The site on this YdhG-like domain-containing protein, from the Terrabacteria group, posed a mixed chemical problem. Tryptophan, methionine and leucine side chains lay among polar and basic groups, so a binder had to cover nonpolar surface while offering partners to groups that would otherwise bond with water.

Target sequence: METFEEFLETIENPDHREQTKKVLDWVSESYPELGQRIGWNQPMFTHHGTFILAFSTSKKHLAVSPEKAGIDYFADEIRKAGHDHSKMLVRFPWGKPVDYELLGKMIEFNIKDKAECTTFWRK

Starting minibinder, 64 residues: MTKNEKALKKYLEKNGIPYTEESLIKYAKKVGAEEILKEYEEGKLDLFESFWTVMLIEDMKKDQ

Predicted structure:
Amino acid sequence: METFEEFLETIENPDHREQTKKVLDWVSESYPELGQRIGWNQPMFTHHGTFILAFSTSKKHLAVSPEKAGIDYFADEIRKAGHDHSKMLVRFPWGKPVDYELLGKMIEFNIKDKAECTTFWRK
Amino acid sequence: MTKNEKALKKYLEKNGIPYTEESLIKYAKKVGAEEILKEYEEGKLDLFESFWTVMLIEDMKKDQ
């Protein structure tokens, strides 16, 4: 698997596929400076080779990882918004709106916080 | 099983990791990602999400 389009083809539910495509396109269009790659068969966005944000899909959710640091930094906002989350993931149930404002905040936080990062992951 | 889940299963098996709950427990302990096991047991993560997260943590530790 090498492209986001190949990843999208793995999503058998057409509504889940369309919502996931809208989110990936929104990130690409809003942050054209981000690179794209597939990591562990899931779509990832990078900035100058460092990880910024990844998406994954399950039967119940679109999941997003901004690294643990991104979850921790936005923990109060995630809780106040009522989003289900884990240590590494924020989850948006299928059939409900994706929180694009939170996505943008996580992306911009990681771009800024990792501006001097020379490795794929935060140290 | 979705195609996405089948692809992850295939990747894990090529690396000697069966796609099972028993294997998740062993793998997460080996990686030092036992907090993921707690979240899995609490129903906060499914099997796919748990393996994916442990794989990310493993790569983070190797990148150090």
């Amino acid at each position: 698997m090498e492209t986001f389009e190949e990843f999208l083809e793995t999503i058998e539910n057409p509504d889940h596929r369309e919502q996931t495509k809208k989110v990936l396109d929104w990130v690409s269009e809003s942050y054209p400076e981000l690179g794209q790659r597939i990591g562990w068969n899931q779509p990832m966005f990078t900035h100058h080779g460092t990880f910024i944000l990844a998406f994954s899909t399950s039967k119940k959710h679109l999941a997003v990882s901004p690294e643990k640091a991104g979850i921790d930094y936005f923990a109060d906002e995630i809780r106040k918004a009522g989003h289900d989350h884990s240590k590494m993931l924020v989850r948006f149930p299928w059939g409900k709106p994706v929180d694009y404002e939170l996505l943008g905040k996580m992306i911009e936080f990681n771009i800024k916080d990792k501006a001097e990062c020379t490795t794929f992951w935060r140290k | 099983m979705t195609k996405n889940e089948k692809a992850l299963k295939k990747y894990l098996e090529k690396n000697g990791i069966p796609y099972t709950e028993e294997s998740l427990i062993k793998y997460a302990k080996k990686v030092g990602a036992e907090e993921i096991l707690k979240e899995y047991e609490e129903g906060k993560l499914d099997l796919f999400e748990s393996f994916w997260t442990v794989m990310l943590i493993e790569d983070m530790k190797k990148d150090q």

All structures and outcomes below were computed, and remain plausible predictions that no experiment has checked. Each mutant was made from the best design so far and compared with it.

## Mutant 1: Thr53

Tyrosine was put in place of the binder's Thr53, a helix 4 residue that rested against target Met88. The mutant was predicted to bind more weakly. It could not be placed reliably on the target, possibly because an aromatic ring did not fit the space that held threonine.

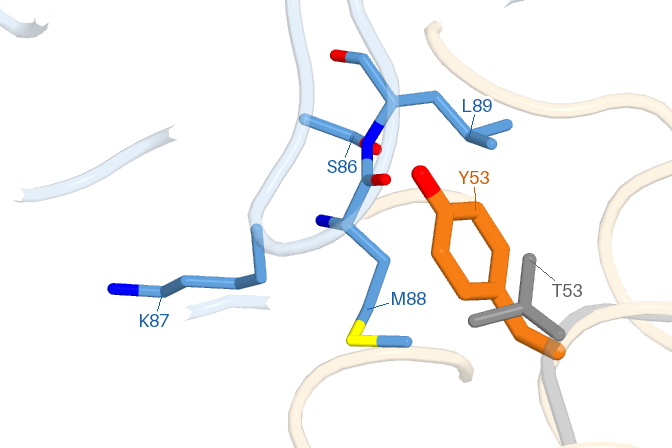
Tyrosine (orange) in place of Thr53 (gray), with the mutant laid onto the earlier pose and target Ser86, Lys87, Met88 and Leu89 in blue. Here and below, any dashes link polar atoms that lie close in one sampled model; the description keeps to bonds found in a majority of the models.

## Mutant 2: Met55

This mutant carried glutamine in place of Met55, which lay against target Trp40 from helix 4. The result was a predicted loss. No dependable binding arrangement emerged, and a polar amide was probably a poorer partner for the indole ring than methionine's thioether.

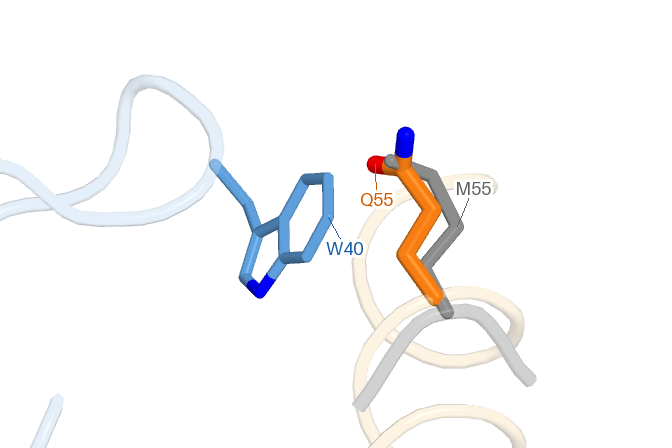
Glutamine in place of Met55, beside target Trp40.

## Mutant 3: Phe48

Serine was introduced in place of Phe48, a helix 4 residue that only grazed target Gln42, Ser56 and Thr57. A large predicted loss followed, and the binder's position became uncertain. Such light contacts did not explain the size of the effect; the ring may also have supported the binder's own fold.

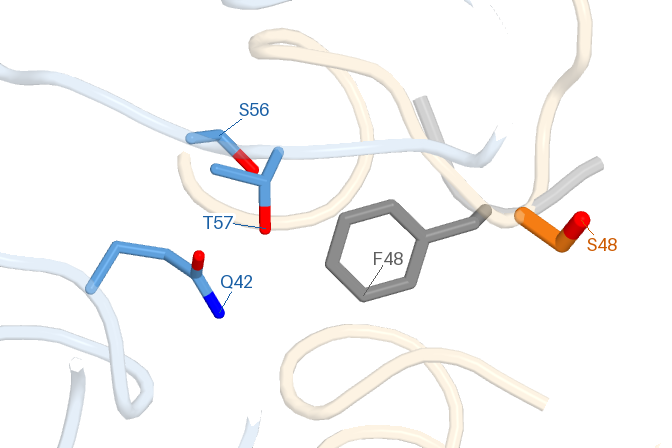
Serine in place of Phe48, laid onto the earlier pose, with target Gln42, Ser56 and Thr57.

## Mutant 4: Lys44

Glutamate was tested in place of Lys44, a loop residue whose backbone hydrogen-bonded to target Arg91. Predicted binding was essentially unchanged, and lysine was retained. The backbone bond persisted, and the new carboxylate lay near the similarly charged target Asp84. A contact made through the main chain probably depended little on the side chain.

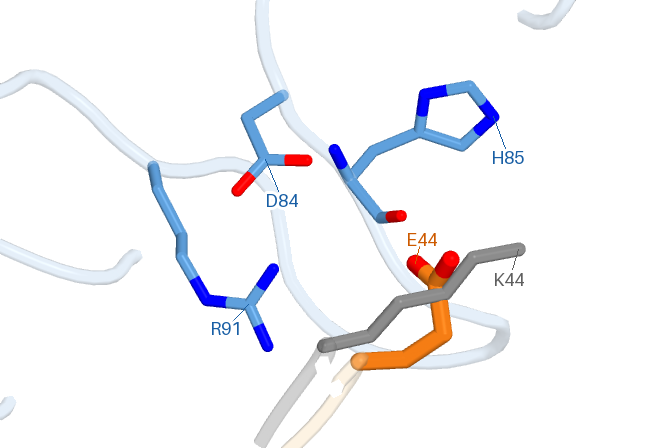
Glutamate in place of Lys44, with target Asp84, His85 and Arg91.

## Mutant 5: Thr53

Tryptophan was put in place of Thr53, the helix 4 neighbour of target Met88. This mutant was predicted to bind more weakly and had no well-defined placement. Together with the tyrosine result, this suggested too little room for a large aromatic side chain.

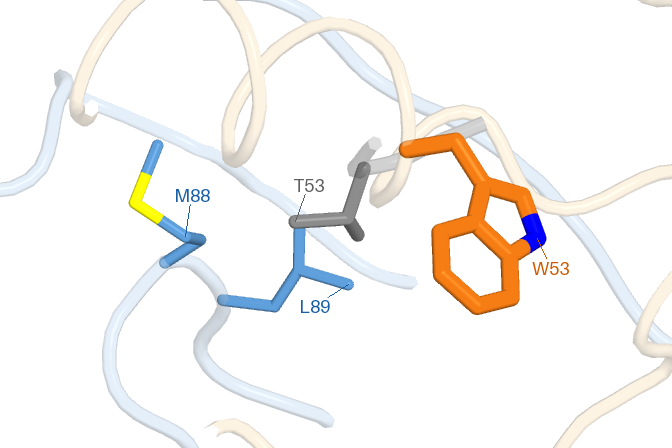
Tryptophan in place of Thr53, with target Met88 and Leu89.

## Mutant 6: Gln64

Glycine stood in place of Gln64, the binder's C-terminal residue, which brushed target Arg122 and Lys123. Predicted binding stayed about the same, and the mutation was not kept. Glycine made only a marginal contact with target Lys123, and the terminal side chain seemed to contribute little.

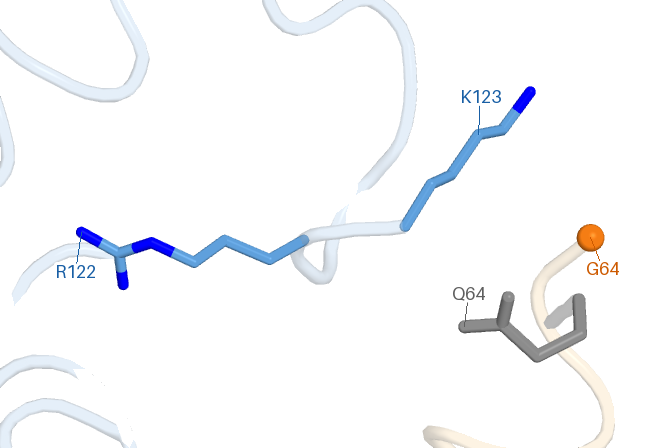
Glycine in place of Gln64, with target Arg122 and Lys123.

## Mutant 7: Pro18

Lysine was introduced in place of Pro18, a loop residue without lasting contact with the target. The mutant was predicted to bind more tightly and became the best design so far. Lysine did not engage the target either, so contacts did not explain the gain. A change in loop flexibility or overall charge may have contributed.

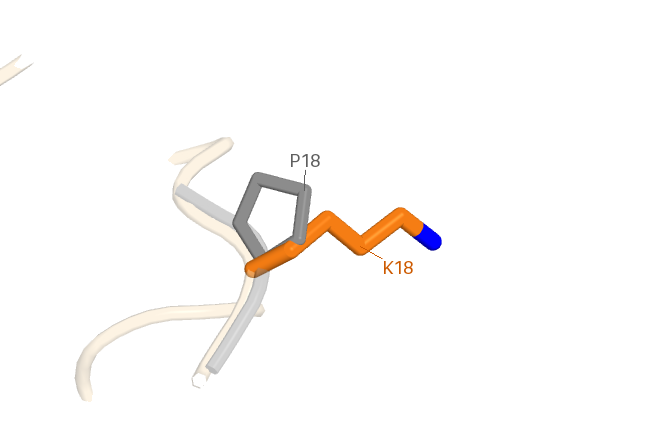
Lysine in place of Pro18, with no target residue near enough to be drawn.

## Mutant 8: Glu39

This mutant had glutamine in place of Glu39, which lay against target Ser86 and Lys87 from helix 3 and hydrogen-bonded to the Lys87 backbone. It gave a predicted loss. The binder sat differently, with Gln39 just reaching target Trp40. The carboxylate was probably the better acceptor for the backbone bond, and its charge suited the nearby lysine.

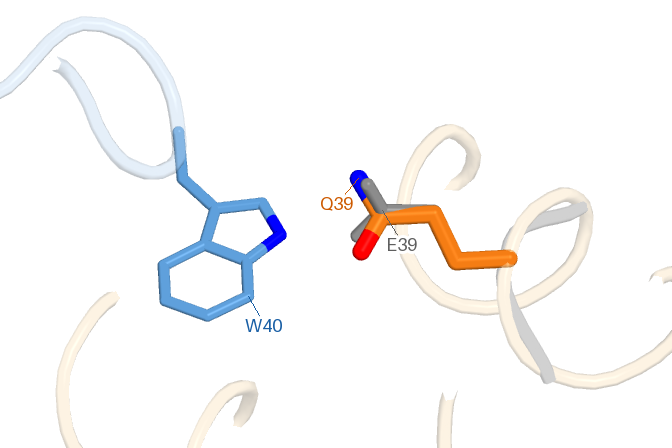
Glutamine in place of Glu39, with the old binder laid onto the new pose near target Trp40.

## Mutant 9: Leu56

Glutamate was put in place of Leu56, which met target Trp40, Met88 and Trp121 from helix 4. The mutant was predicted to bind more weakly. In an altered binding arrangement, Glu56 hydrogen-bonded to target Ser65 and still touched Met88 and Trp121. The new bond apparently did not repay the cost of placing a charge among nonpolar side chains.

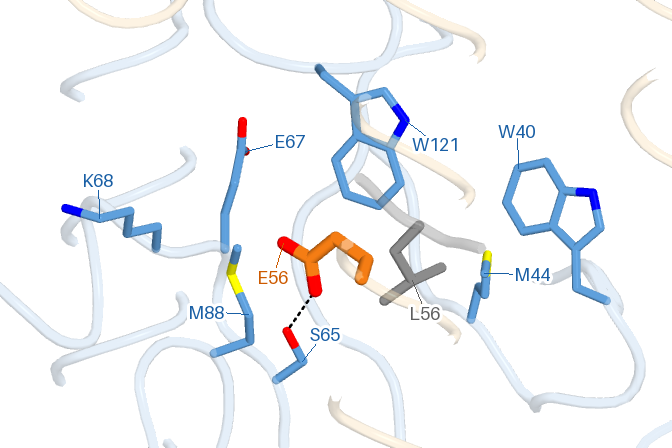
Glutamate in place of Leu56, with target residues including Trp40, Ser65, Met88 and Trp121.

## Mutant 10: Met60

Leucine was tested in place of Met60, a helix 4 residue lying against target Met88 and Trp121. The outcome was a predicted loss. The binder shifted, and Leu60 made no persistent contact. Binder Leu45 parted from target Ser86, binder Leu56 left target Trp40, and binder Asp59 lost its hydrogen bond to target Trp121. Shorter, branched leucine probably could not match methionine's reach.

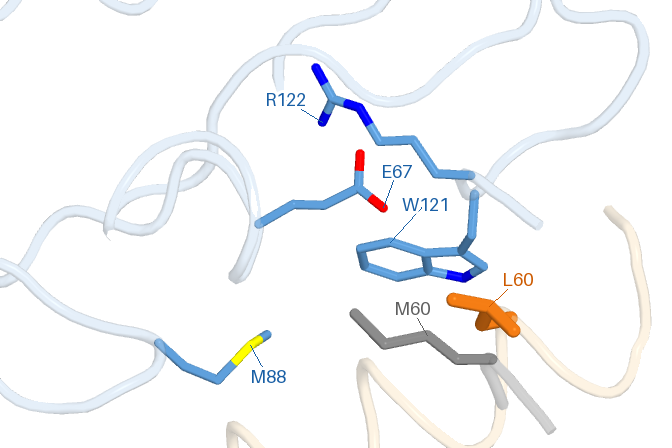
Leucine in place of Met60, with target Glu67, Met88, Trp121 and Arg122.

## Mutant 11: Val54

Isoleucine stood in place of Val54, a helix 4 residue that did not consistently touch the target. This brought a predicted gain and was carried forward. Ile54 also stayed out of the interface, but the backbone of binder Gly43 gained a hydrogen bond to target Arg91, and binder Asp63 came against target Thr119. The larger side chain may have improved packing within the binder.

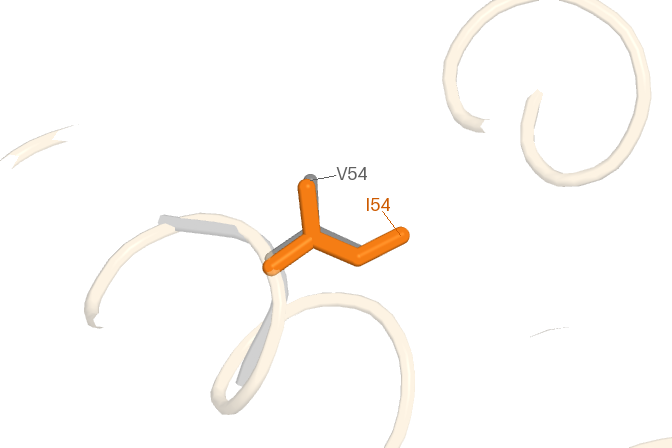
Isoleucine in place of Val54, with no target residue close enough to show.

## Mutant 12: Asp59

Methionine was introduced in place of Asp59, which touched target Trp40 and Trp121 from helix 4 and hydrogen-bonded to the latter. The mutant was predicted to bind far more weakly, and no reliable complex was obtained. Methionine lacks a strong hydrogen-bond acceptor, which this position probably needed despite its aromatic surroundings.

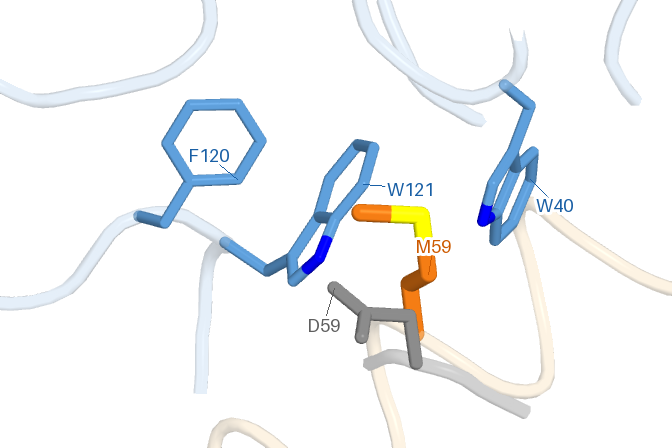
Methionine in place of Asp59, with target Trp40, Phe120 and Trp121.

## Mutant 13: Glu49

Aspartate was put in place of Glu49, a helix 4 residue that formed a salt bridge with target Arg91, hydrogen-bonded to His61 and lay against His61 and Leu89. The mutant was predicted to bind more tightly and became the best design so far. Asp49 kept the salt bridge, hydrogen bond and Leu89 contact, although binder Ile57 lost touch with target Met88. The shorter acid may have made the same bonds with less loss of conformational freedom.

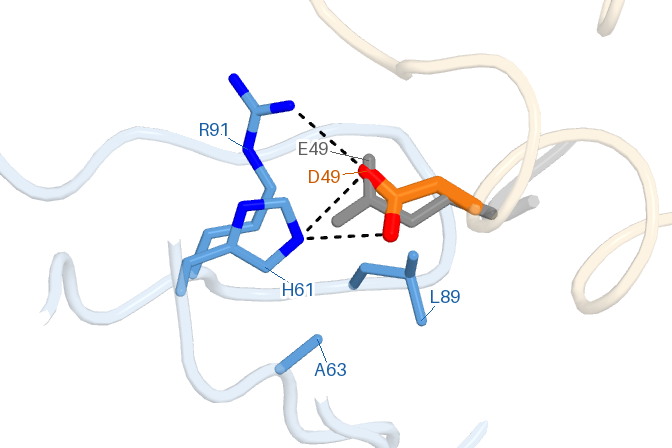
Aspartate in place of Glu49, with target His61, Ala63, Leu89 and Arg91.

## Mutant 14: Asn4

This mutant carried aspartate in place of Asn4, which hydrogen-bonded from helix 1 to target Gln42 and the backbone of Thr57. The predicted loss was large. The binder adopted another orientation, with Asp4 against target Lys123. Aspartate resembles asparagine in shape but lacks its side-chain hydrogen-bond donor, which the original arrangement probably required.

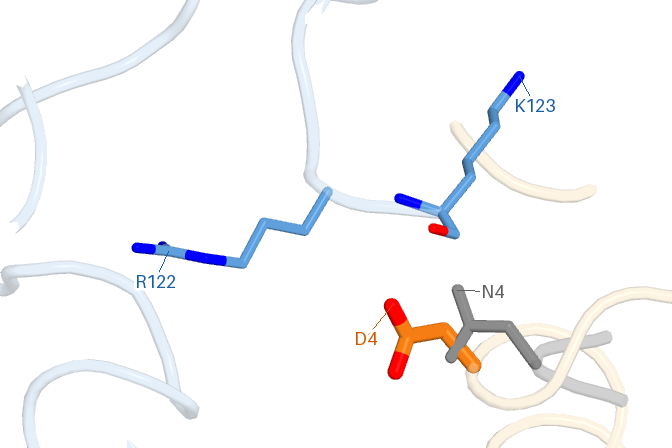
Aspartate in place of Asn4, with the old binder laid onto the new pose near target Arg122 and Lys123.

## Mutant 15: Ala7

Leucine was tested in place of Ala7, a helix 1 residue in faint contact with target Asn41. A predicted gain resulted, and the mutation was kept. Leu7 reached target Thr10, probably covering surface that alanine was too small to bury.

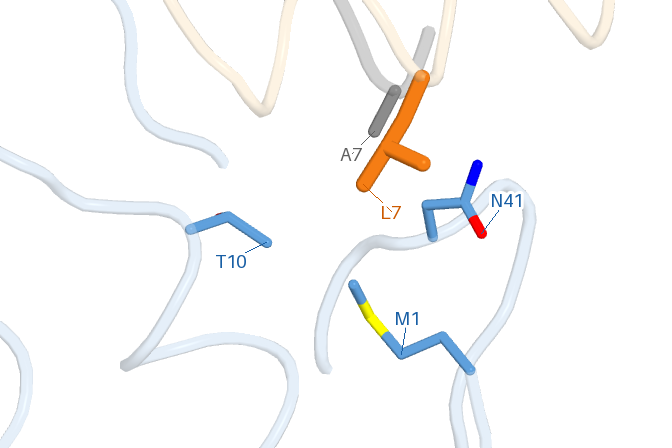
Leucine in place of Ala7, with target Met1, Thr10 and Asn41.

## Mutant 16: Glu35

Tryptophan stood in place of Glu35, which formed a salt bridge from helix 3 to target Lys87. The mutant was predicted to bind far more weakly. The binder settled differently, with Trp35 against target Trp40. Removal of the charge pair, the added bulk, or both may have been responsible.

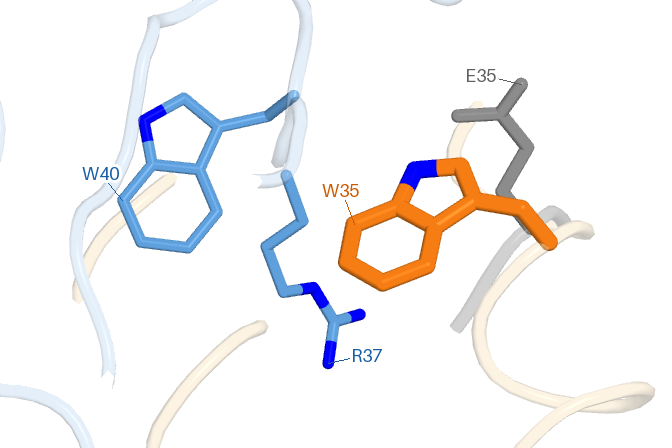
Tryptophan in place of Glu35, with the old binder laid onto the new pose near target Arg37 and Trp40.

## Mutant 17: Met60

Leucine was again put in place of Met60, which still touched target Met88 and Trp121, now in a binder that had acquired Ile54, Asp49 and Leu7. The predicted loss was large this time. The binding arrangement changed, bringing Leu60 against target Gln42. Results in both backgrounds suggested that nonpolar character alone was insufficient here.

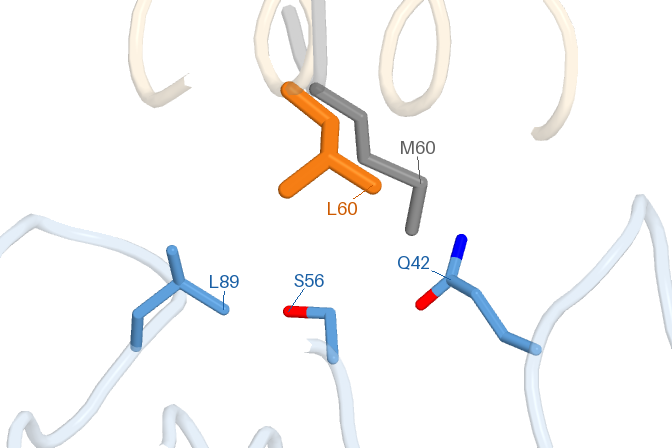
Leucine in place of Met60, with the old binder laid onto the new pose near target Gln42, Ser56 and Leu89.

## The final design

The best design overall was mutant 15, which combined lysine in place of Pro18, isoleucine in place of Val54, aspartate in place of Glu49 and leucine in place of Ala7. It was predicted to bind far more tightly than the starting design, and its interface was modelled with confidence.

Final sequence: MTKNEKLLKKYLEKNGIKYTEESLIKYAKKVGAEEILKEYEEGKLDLFDSFWTIMLIEDMKKDQ

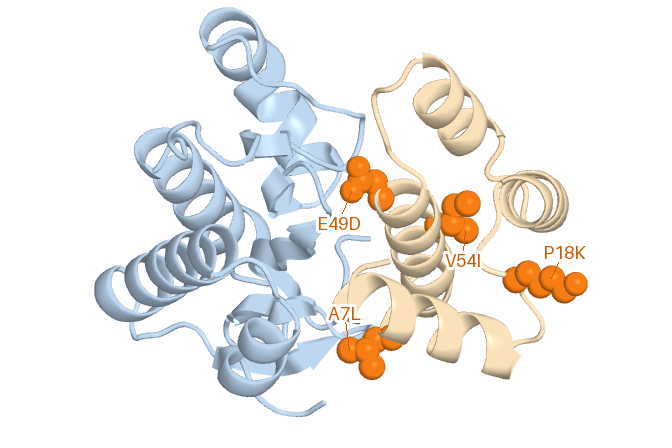
The final complex, with the target pale blue, the binder pale orange and side chains that differ from the start as orange spheres.

## What the predictions favored

Binder helix 4 carried most of the modelled interface. Against target Trp40, Met88 and Trp121, the predictions favored nonpolar side chains at binder positions 55 and 56, a flexible methionine at 60, a compact threonine at 53 and a hydrogen-bond acceptor at 59. They also favored keeping Phe48, and a short acid at 49 facing target His61 and Arg91. Binder Trp52 lay across the target's strands and binder Asp63 bonded to the backbone of target Phe120 and Trp121, but neither was mutated, so their importance was inferred from contacts alone.

Around this helix, the predictions favored glutamates at binder positions 35 and 39 near target Lys87, asparagine at 4 for target Gln42 and Thr57, and leucine at 7 to reach target Thr10. Binder Lys18 and Ile54 appeared to help indirectly, while positions 44 and 64 tolerated the mutations tried.

The changes to avoid, by these predictions, were aromatic bulk at 53 or 35, polar or charged groups at 55 and 56, serine at 48 and removal of the acceptor at 59. Even close substitutes (aspartate at 4, glutamine at 39 and leucine at 60) were disfavored, suggesting that this site called for a precise match of hydrogen bonding, charge and reach.